Biochemist: What surface of the target does the binder cover?

Structural biologist: A stretch of beta strands and adjoining loops on dihydrodipicolinate reductase from Alkalicaulis satelles, where acidic side chains mix with small polar and hydrophobic ones. The structures and outcomes here are all model predictions, so experiments might show different effects on binding.

Biochemist: The target sequence, possibly a single domain, is: MKTVLFGAASALLLAAASFASPAGQVFEVTETNTAYTVSFDAEGGYVIETADGSATGVWTLEEGVLCLTAADTGENRCAPWTDLEVGQSDVTTDWSEDGAAISITRIE

The starting binder, a nanobody, is: EVQLVESGGGLVQAGGSLGLSCSASGLTLSTKATGWYRQAPGKQREFVARIFSNGRIDYADTVKGRFTISRDNAKNTVYLQMNSLKPEDTAVYYCSSRLDGLVYYWGQGTLVTVSS

Structure prediction before any mutation:
Amino acid sequence: MKTVLFGAASALLLAAASFASPAGQVFEVTETNTAYTVSFDAEGGYVIETADGSATGVWTLEEGVLCLTAADTGENRCAPWTDLEVGQSDVTTDWSEDGAAISITRIE
Amino acid sequence: EVQLVESGGGLVQAGGSLGLSCSASGLTLSTKATGWYRQAPGKQREFVARIFSNGRIDYADTVKGRFTISRDNAKNTVYLQMNSLKPEDTAVYYCSSRLDGLVYYWGQGTLVTVSS
């Protein structure tokens, strides 16, 4: 890919629409022995679904930082937002307080 | 099935002490961040104390110096020793274990009442 460094036109040459937020996206997250999904809606809500139940909260995205606030605790956790295509995966420690890596795959 | 079961709640006079325990089945507490939250009537659930898998401990400012969290890995149990209790400590205390991510498991809660 040749980069044309004049204004916002370079962002449009990626052919993929610029993806400013997780709205409407669904991710499968895999930890040590556990997998769950995280779904983001366009109204700032998220839902986590596990084999044992679900949890909800609110999300915000400001300056490339995604913050999640759990409805049941009010606890806030933030990490850099990484745009993924459907089917792409990332391995990160950004969401773990004890440094454990998780695998995140965008499935929708 | 994951279960967290709290015990040790009861009525105690201000200035007194009470020990809570949280026993787990279906998960290993030593590999998770496990701790205590509390909820007074009409209030939002609030953090009290947490012990991380690596042994790091966090306390809420309102309980530092009075409460001590500990873990017994052989019994798969987390404890909360509460000293110098105040009427403001009256609440239902919940054990919670957090997976390596965004998911929490919760116990049913145990009531602590501190009378003045």

Numbering runs sequentially along each chain, with no antibody scheme, and every mutation is in the binder. How does round 1 go, with R98I and Y104F in CDR3?

Structural biologist: It ranks about level with the start, which remains the running best. The starting nanobody cannot be placed reliably on the target, so there are no old contacts to compare. In the variant, binder Phe104 rests against target Thr73 and Glu75, while binder Ile98 finds no lasting partner.

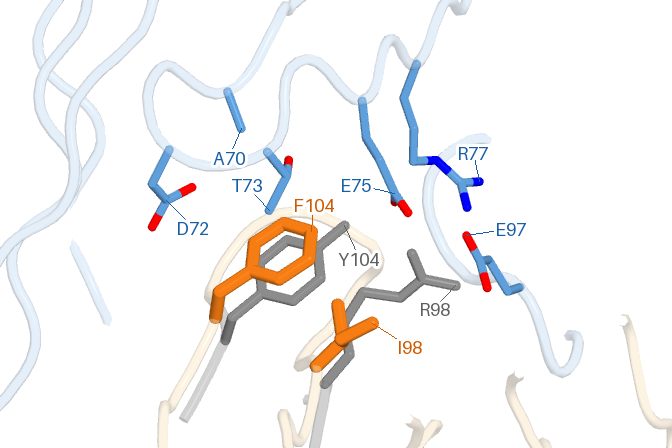
R98I and Y104F near target Thr73, Glu75 and Glu97, with old side chains gray, new ones orange and target residues blue. Throughout, dashed lines are the polar contacts of just the one model drawn; only those that persist from model to model count as bonds in the text.

Biochemist: Round 2 makes L99G and D100R in the same loop. What happens?

Structural biologist: The ranking hardly moves, and neither is kept. Removing a hydrophobic side chain and reversing the neighboring charge leaves the placement just as uncertain.

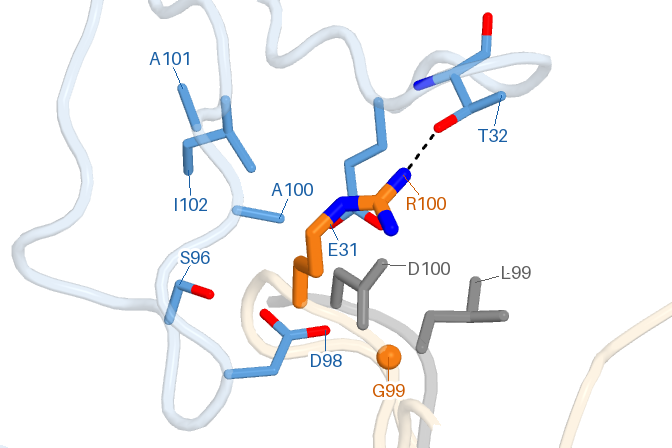
L99G and D100R with target Glu31, Thr32 and Asp98.

Biochemist: And G101A in round 3?

Structural biologist: Again it ranks about the same, so the start stays. Alanine adds a methyl group and restricts the CDR3 backbone, but no dependable arrangement emerges.

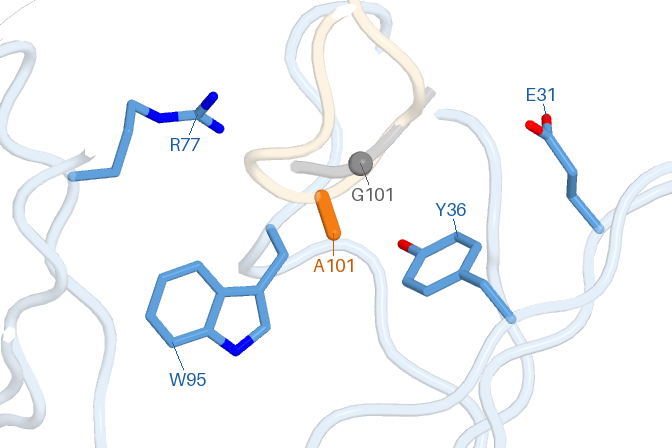
G101A with target Tyr36, Arg77 and Trp95.

Biochemist: Round 4 moves to CDR2, with R50K and S53D.

Structural biologist: That pair ranks worse and is dropped. An added negative charge might suit an acidic target poorly, but with two changes and no trustworthy placement, the cause is unresolved.

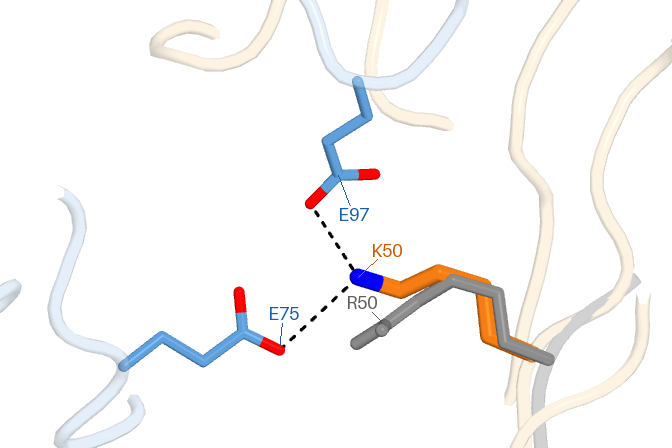
R50K with target Glu75 and Glu97.

Biochemist: What about R50Y with L99H in round 5?

Structural biologist: It also ranks worse than the start. This round and the previous one both remove binder Arg50, which hints that it is useful. Neither isolates it, though, and there are no reliable contacts to consult.

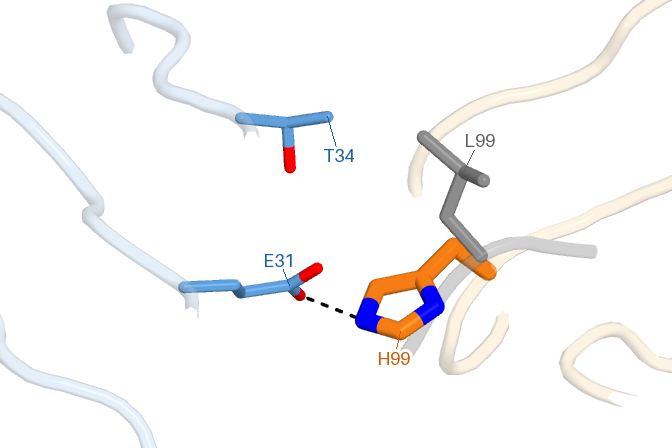
L99H with target Glu31 and Thr34.

Biochemist: Round 6 tries D100N and Y104Q.

Structural biologist: The ranking is essentially unchanged, and both are set aside. Swapping a charge and an aromatic ring for neutral amides still leaves the nanobody without a defined site.

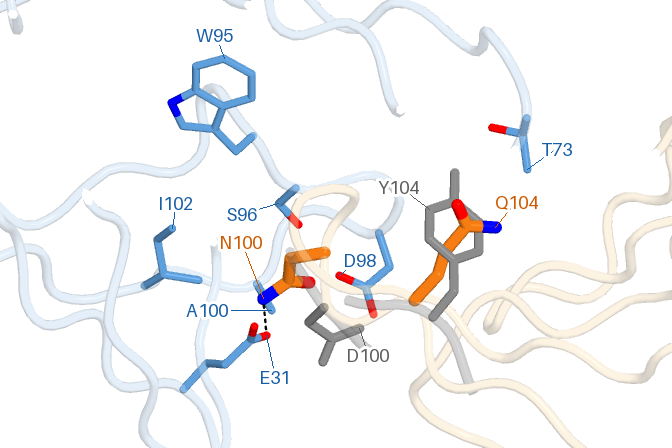
D100N and Y104Q with target Glu31, Thr73 and Trp95.

Biochemist: How does D100R fare alone, in round 7?

Structural biologist: Worse than the start, so it goes. A positive charge at this position is evidently no help by itself, even against an acidic surface. With the placement uncertain, contacts cannot explain why it did better alongside L99G.

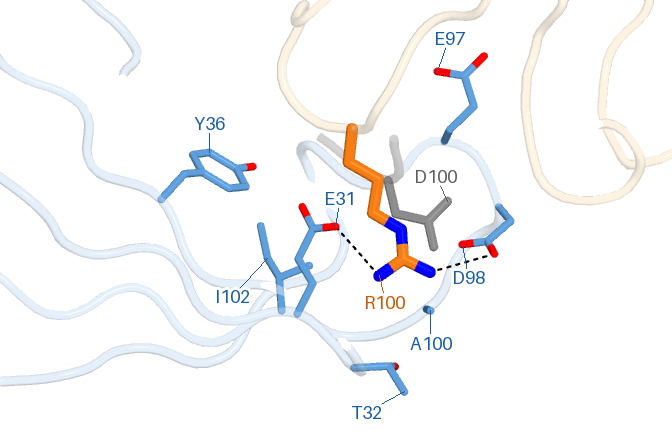
D100R with target Glu31, Tyr36 and Glu97.

Biochemist: Round 8 combines D100V and L102F.

Structural biologist: This ranks better and becomes the running best, and the nanobody now has a defined position. Binder Val100 lies against target Glu31, Thr34 and Tyr36. Binder Phe102 settles among target Leu68, Ala70, Glu75, Asn76 and Arg77.

Valine removes a negative charge that would plausibly be repelled by target Glu31, while phenylalanine offers a broad face to nonpolar side chains and the hydrocarbon stems of charged ones. Either or both could account for the gain.

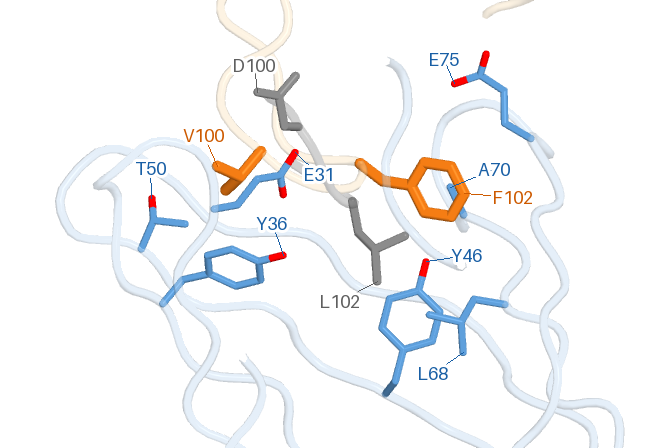
D100V and L102F with target Glu31, Tyr36, Leu68, Ala70 and Glu75.

Biochemist: From that design, what does Y105T do in round 9?

Structural biologist: It ranks worse and is discarded. Binder Tyr105, in CDR3, leans on target Asp52 and hydrogen bonds to it. With threonine, the placement becomes uncertain again. The shorter side chain probably cannot reproduce that contact, which seems to matter in this version of the loop.

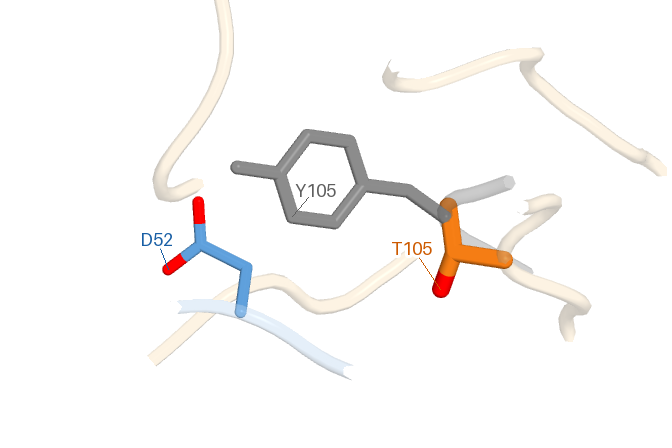
Y105T with target Asp52.

Biochemist: And F102H in round 10?

Structural biologist: The design ranks worse, so binder Phe102 stays. Histidine replaces the ring that sits by target Leu68, Ala70 and Arg77, and the complex loses its defined arrangement. I infer that this patch prefers a larger, nonpolar ring to a smaller, polar one.

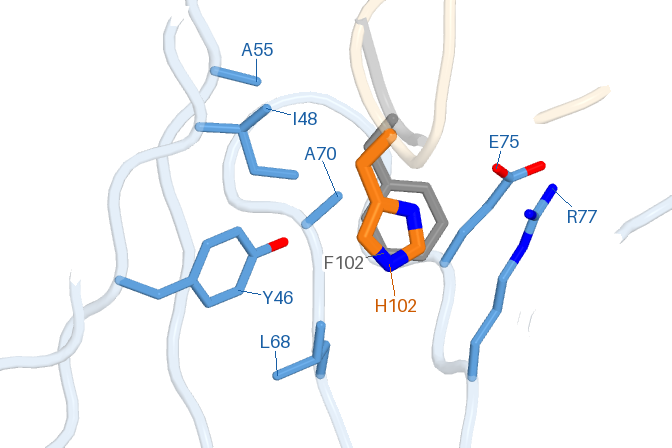
F102H with target Leu68, Ala70, Glu75 and Arg77.

Biochemist: Round 11 is V100L.

Structural biologist: That ranks worse too, and valine is retained. Binder Val100 fits against target Glu31, Thr34 and Tyr36, whereas the leucine variant has no reliable placement. Both are hydrophobic, so shape probably matters: valine is compact and branches right beside the backbone.

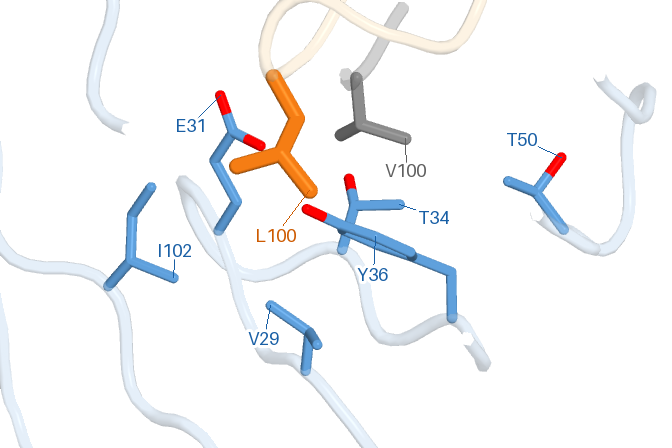
V100L, laid onto the earlier design's pose, with target Glu31, Thr34 and Tyr36.

Biochemist: What comes of L99I in round 12?

Structural biologist: It ranks better and is carried forward. Binder Leu99 touches target Thr50 and Asp52. Isoleucine keeps the Asp52 contact, and binder Val103 now reaches target Thr50. Since isoleucine itself gains no partner, the benefit may be indirect, with its branching favoring a slightly different CDR3 shape.

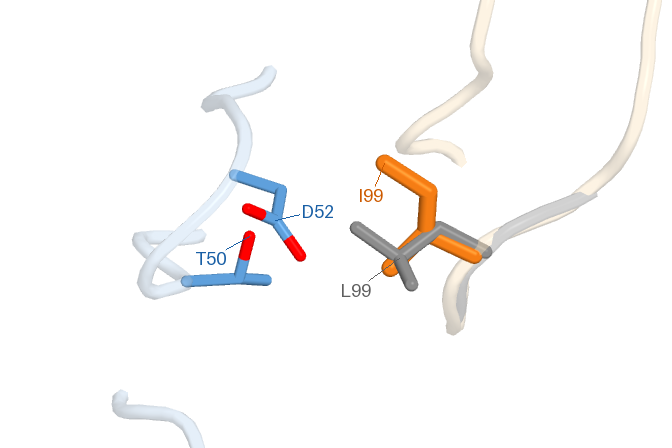
L99I with target Thr50 and Asp52.

Biochemist: Round 13 makes R98M.

Structural biologist: Methionine ranks better, giving a new running best. Binder Arg98 forms salt bridges with target Glu31 and Glu97, but also sits close to the positive target Arg77. Methionine gives up the bridges, removes that repulsion and still lies against Glu97. Elsewhere, binder Phe102 gains target Ile48, and binder Val103 loses target Ala55.

Biochemist: Why would giving up salt bridges help?

Structural biologist: Surface salt bridges compete with water and often contribute little, so escaping the like charge may be worth more. Isoleucine brought no gain here in round 1, but that was a different side chain, paired with another mutation, in the starting loop.

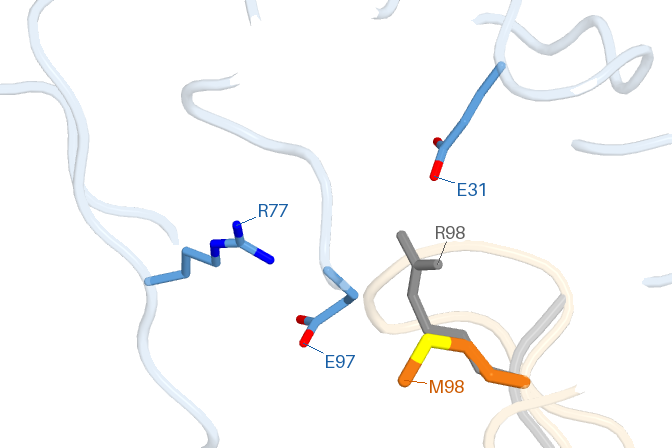
R98M with target Glu31, Arg77 and Glu97.

Biochemist: How about F52Y, in CDR2, for round 14?

Structural biologist: It ranks about the same and is not kept. Binder Phe52 only grazes target Glu97, and tyrosine makes fuller contact with it. The added hydroxyl shows no hydrogen bond, which may be why the closer approach earns nothing.

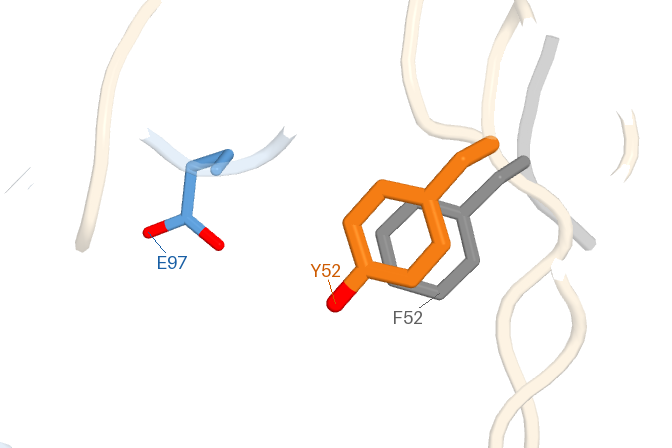
F52Y with target Glu97.

Biochemist: Round 15 returns to CDR3 with V103F.

Structural biologist: The result ranks far worse, so valine stays. Binder Val103 nestles against target Ile48, Thr50, Gly53 and Ser54. Phenylalanine trades Ile48 for Ala55, and the whole nanobody shifts. Binder Gln44, in the framework, loses its hydrogen bond to the backbone of target Ala71 and its contacts with target Asp72 and Thr73.

New contacts do appear: binder Ser53 hydrogen bonds to target Asp98, and binder Tyr104 and Trp106 meet target Thr73. They evidently fail to compensate. The ring is probably too bulky for this spot and displaces the rest of the interface.

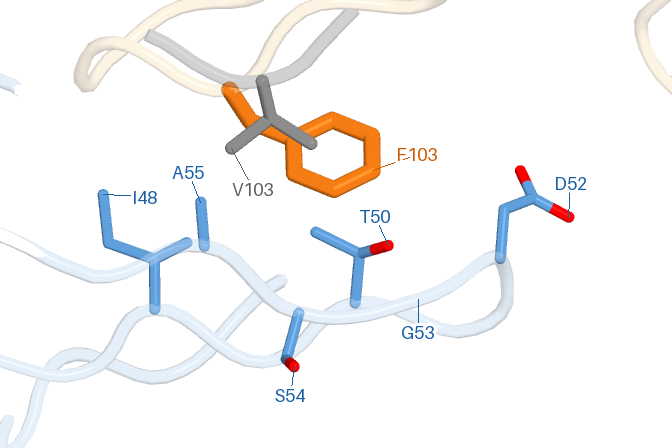
V103F with target Ile48, Thr50, Gly53, Ser54 and Ala55.

Biochemist: And Y104H with Y105L in round 16?

Structural biologist: Together they rank far worse, and both are dropped. Binder Tyr104 hydrogen bonds to target Glu75, whereas histidine merely brushes Asp72, Thr73 and Glu75. Leucine at 105 loses the tyrosine's bond to target Asp52 and holds on to nothing else. Binder Ile99, which touches target Thr50 in the running best, slips off it, and binder Phe102 leaves target Ile48, though binder Trp106 gains target Thr73.

Losing hydrogen bonds to both carboxylates is a plausible cause, but the blame cannot be divided between the mutations.

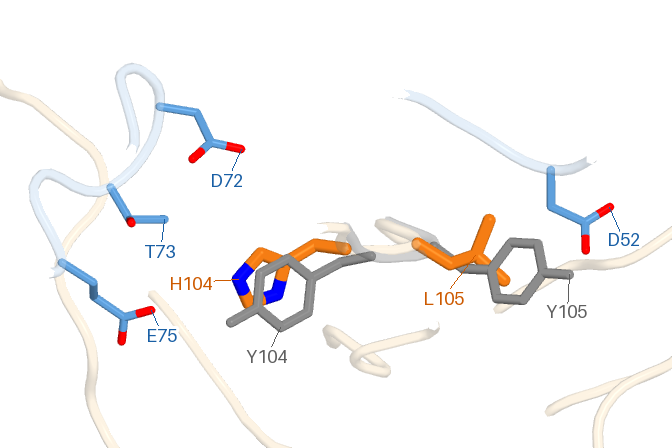
Y104H and Y105L with target Asp52, Asp72, Thr73 and Glu75.

Biochemist: Round 17 pairs A33P in CDR1 with G101I in CDR3.

Structural biologist: The pair ranks better and joins the running best. Binder Ala33 has no consistent partner, and proline just skims target Glu97. Binder Gly101 only grazes target Ile48, while isoleucine lies against target Arg77, whose long stem can accommodate a nonpolar neighbor. Binder Phe102 gives up target Ile48.

Both mutations restrict the backbone, so stiffer loops might help as well as the added contact. Neither is tested alone.

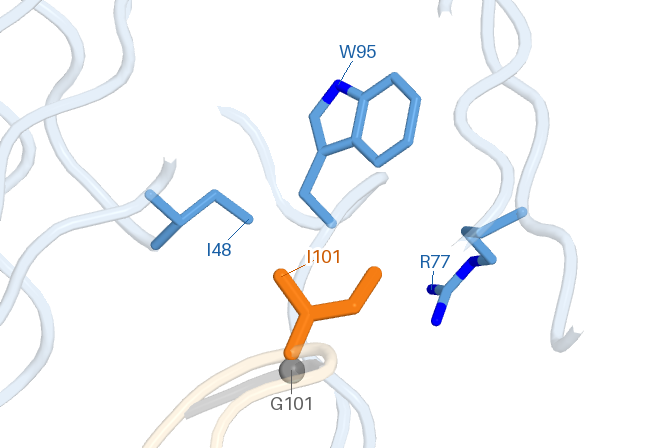
G101I with target Ile48, Arg77 and Trp95.

Biochemist: What do I101M and Y105N do in round 18?

Structural biologist: They leave the ranking about where it is, and are not adopted. Binder Met101 keeps target Arg77 and extends to Trp95, while binder Asn105 loses the tyrosine's hold on target Asp52. Binder Phe102 regains target Ile48, and binder Val100 loses target Thr34. Gains and losses may cancel, but the result does show that binder Tyr105 is not indispensable in every setting.

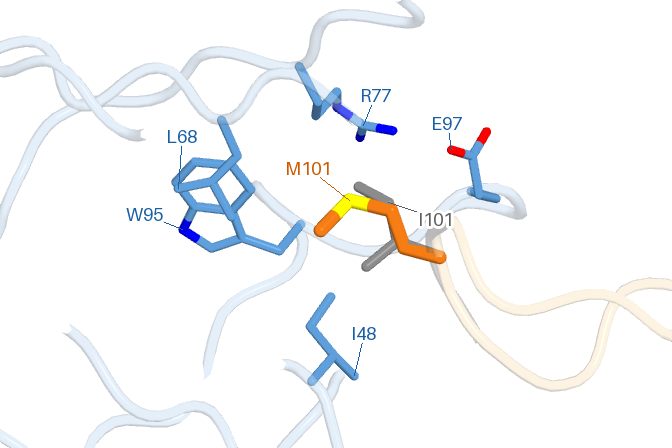
I101M with target Ile48, Arg77 and Trp95.

Biochemist: Which design is best overall?

Structural biologist: The one from round 17, carrying A33P, R98M, L99I, D100V, G101I and L102F. It ranks far better than the start, and its interface is predicted with confidence. Its sequence is: EVQLVESGGGLVQAGGSLGLSCSASGLTLSTKPTGWYRQAPGKQREFVARIFSNGRIDYADTVKGRFTISRDNAKNTVYLQMNSLKPEDTAVYYCSSMIVIFVYYWGQGTLVTVSS

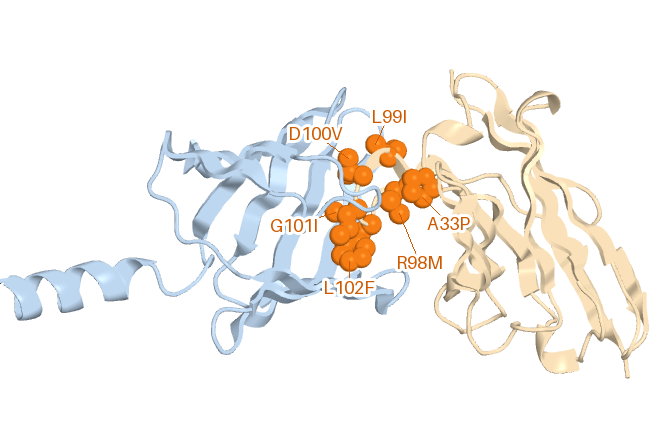
The whole final complex, with the target pale blue, the binder pale orange and side chains that differ from the start as orange spheres.

Biochemist: So what does this target want from a binder?

Structural biologist: The predictions favor a hydrophobic CDR3 with carefully matched shapes. Binder Phe102 supplies a nonpolar ring for target Tyr46, Leu68, Ala70 and the stretch from Glu75 to Arg77. Compact valines suit position 100, against target Thr34 and Tyr36, and position 103, against target Ile48, Thr50 and Gly53 to Ala55. Isoleucine suits position 99, by target Thr50 and Asp52. Isoleucine at 101 covers target Arg77, where methionine may also serve, and neutral methionine at 98 lies along target Glu97, as does binder Phe52.

Around that core, the predictions favor polar partners for the target's acidic groups. Binder Tyr37 and Tyr104 hydrogen bond to target Glu75, binder Arg50 forms a salt bridge with it, and binder Tyr105 bonds to target Asp52. Binder Gln44 holds the backbone of target Ala71. These roles rest more on the modelled structure than on isolated mutations.

The predictions disfavor a charged or larger side chain at binder position 100, histidine at 102, a bulky ring at 103, and replacing the tyrosines at 104 and 105 together. They also argue against a positive charge beside target Arg77, even one that makes salt bridges nearby.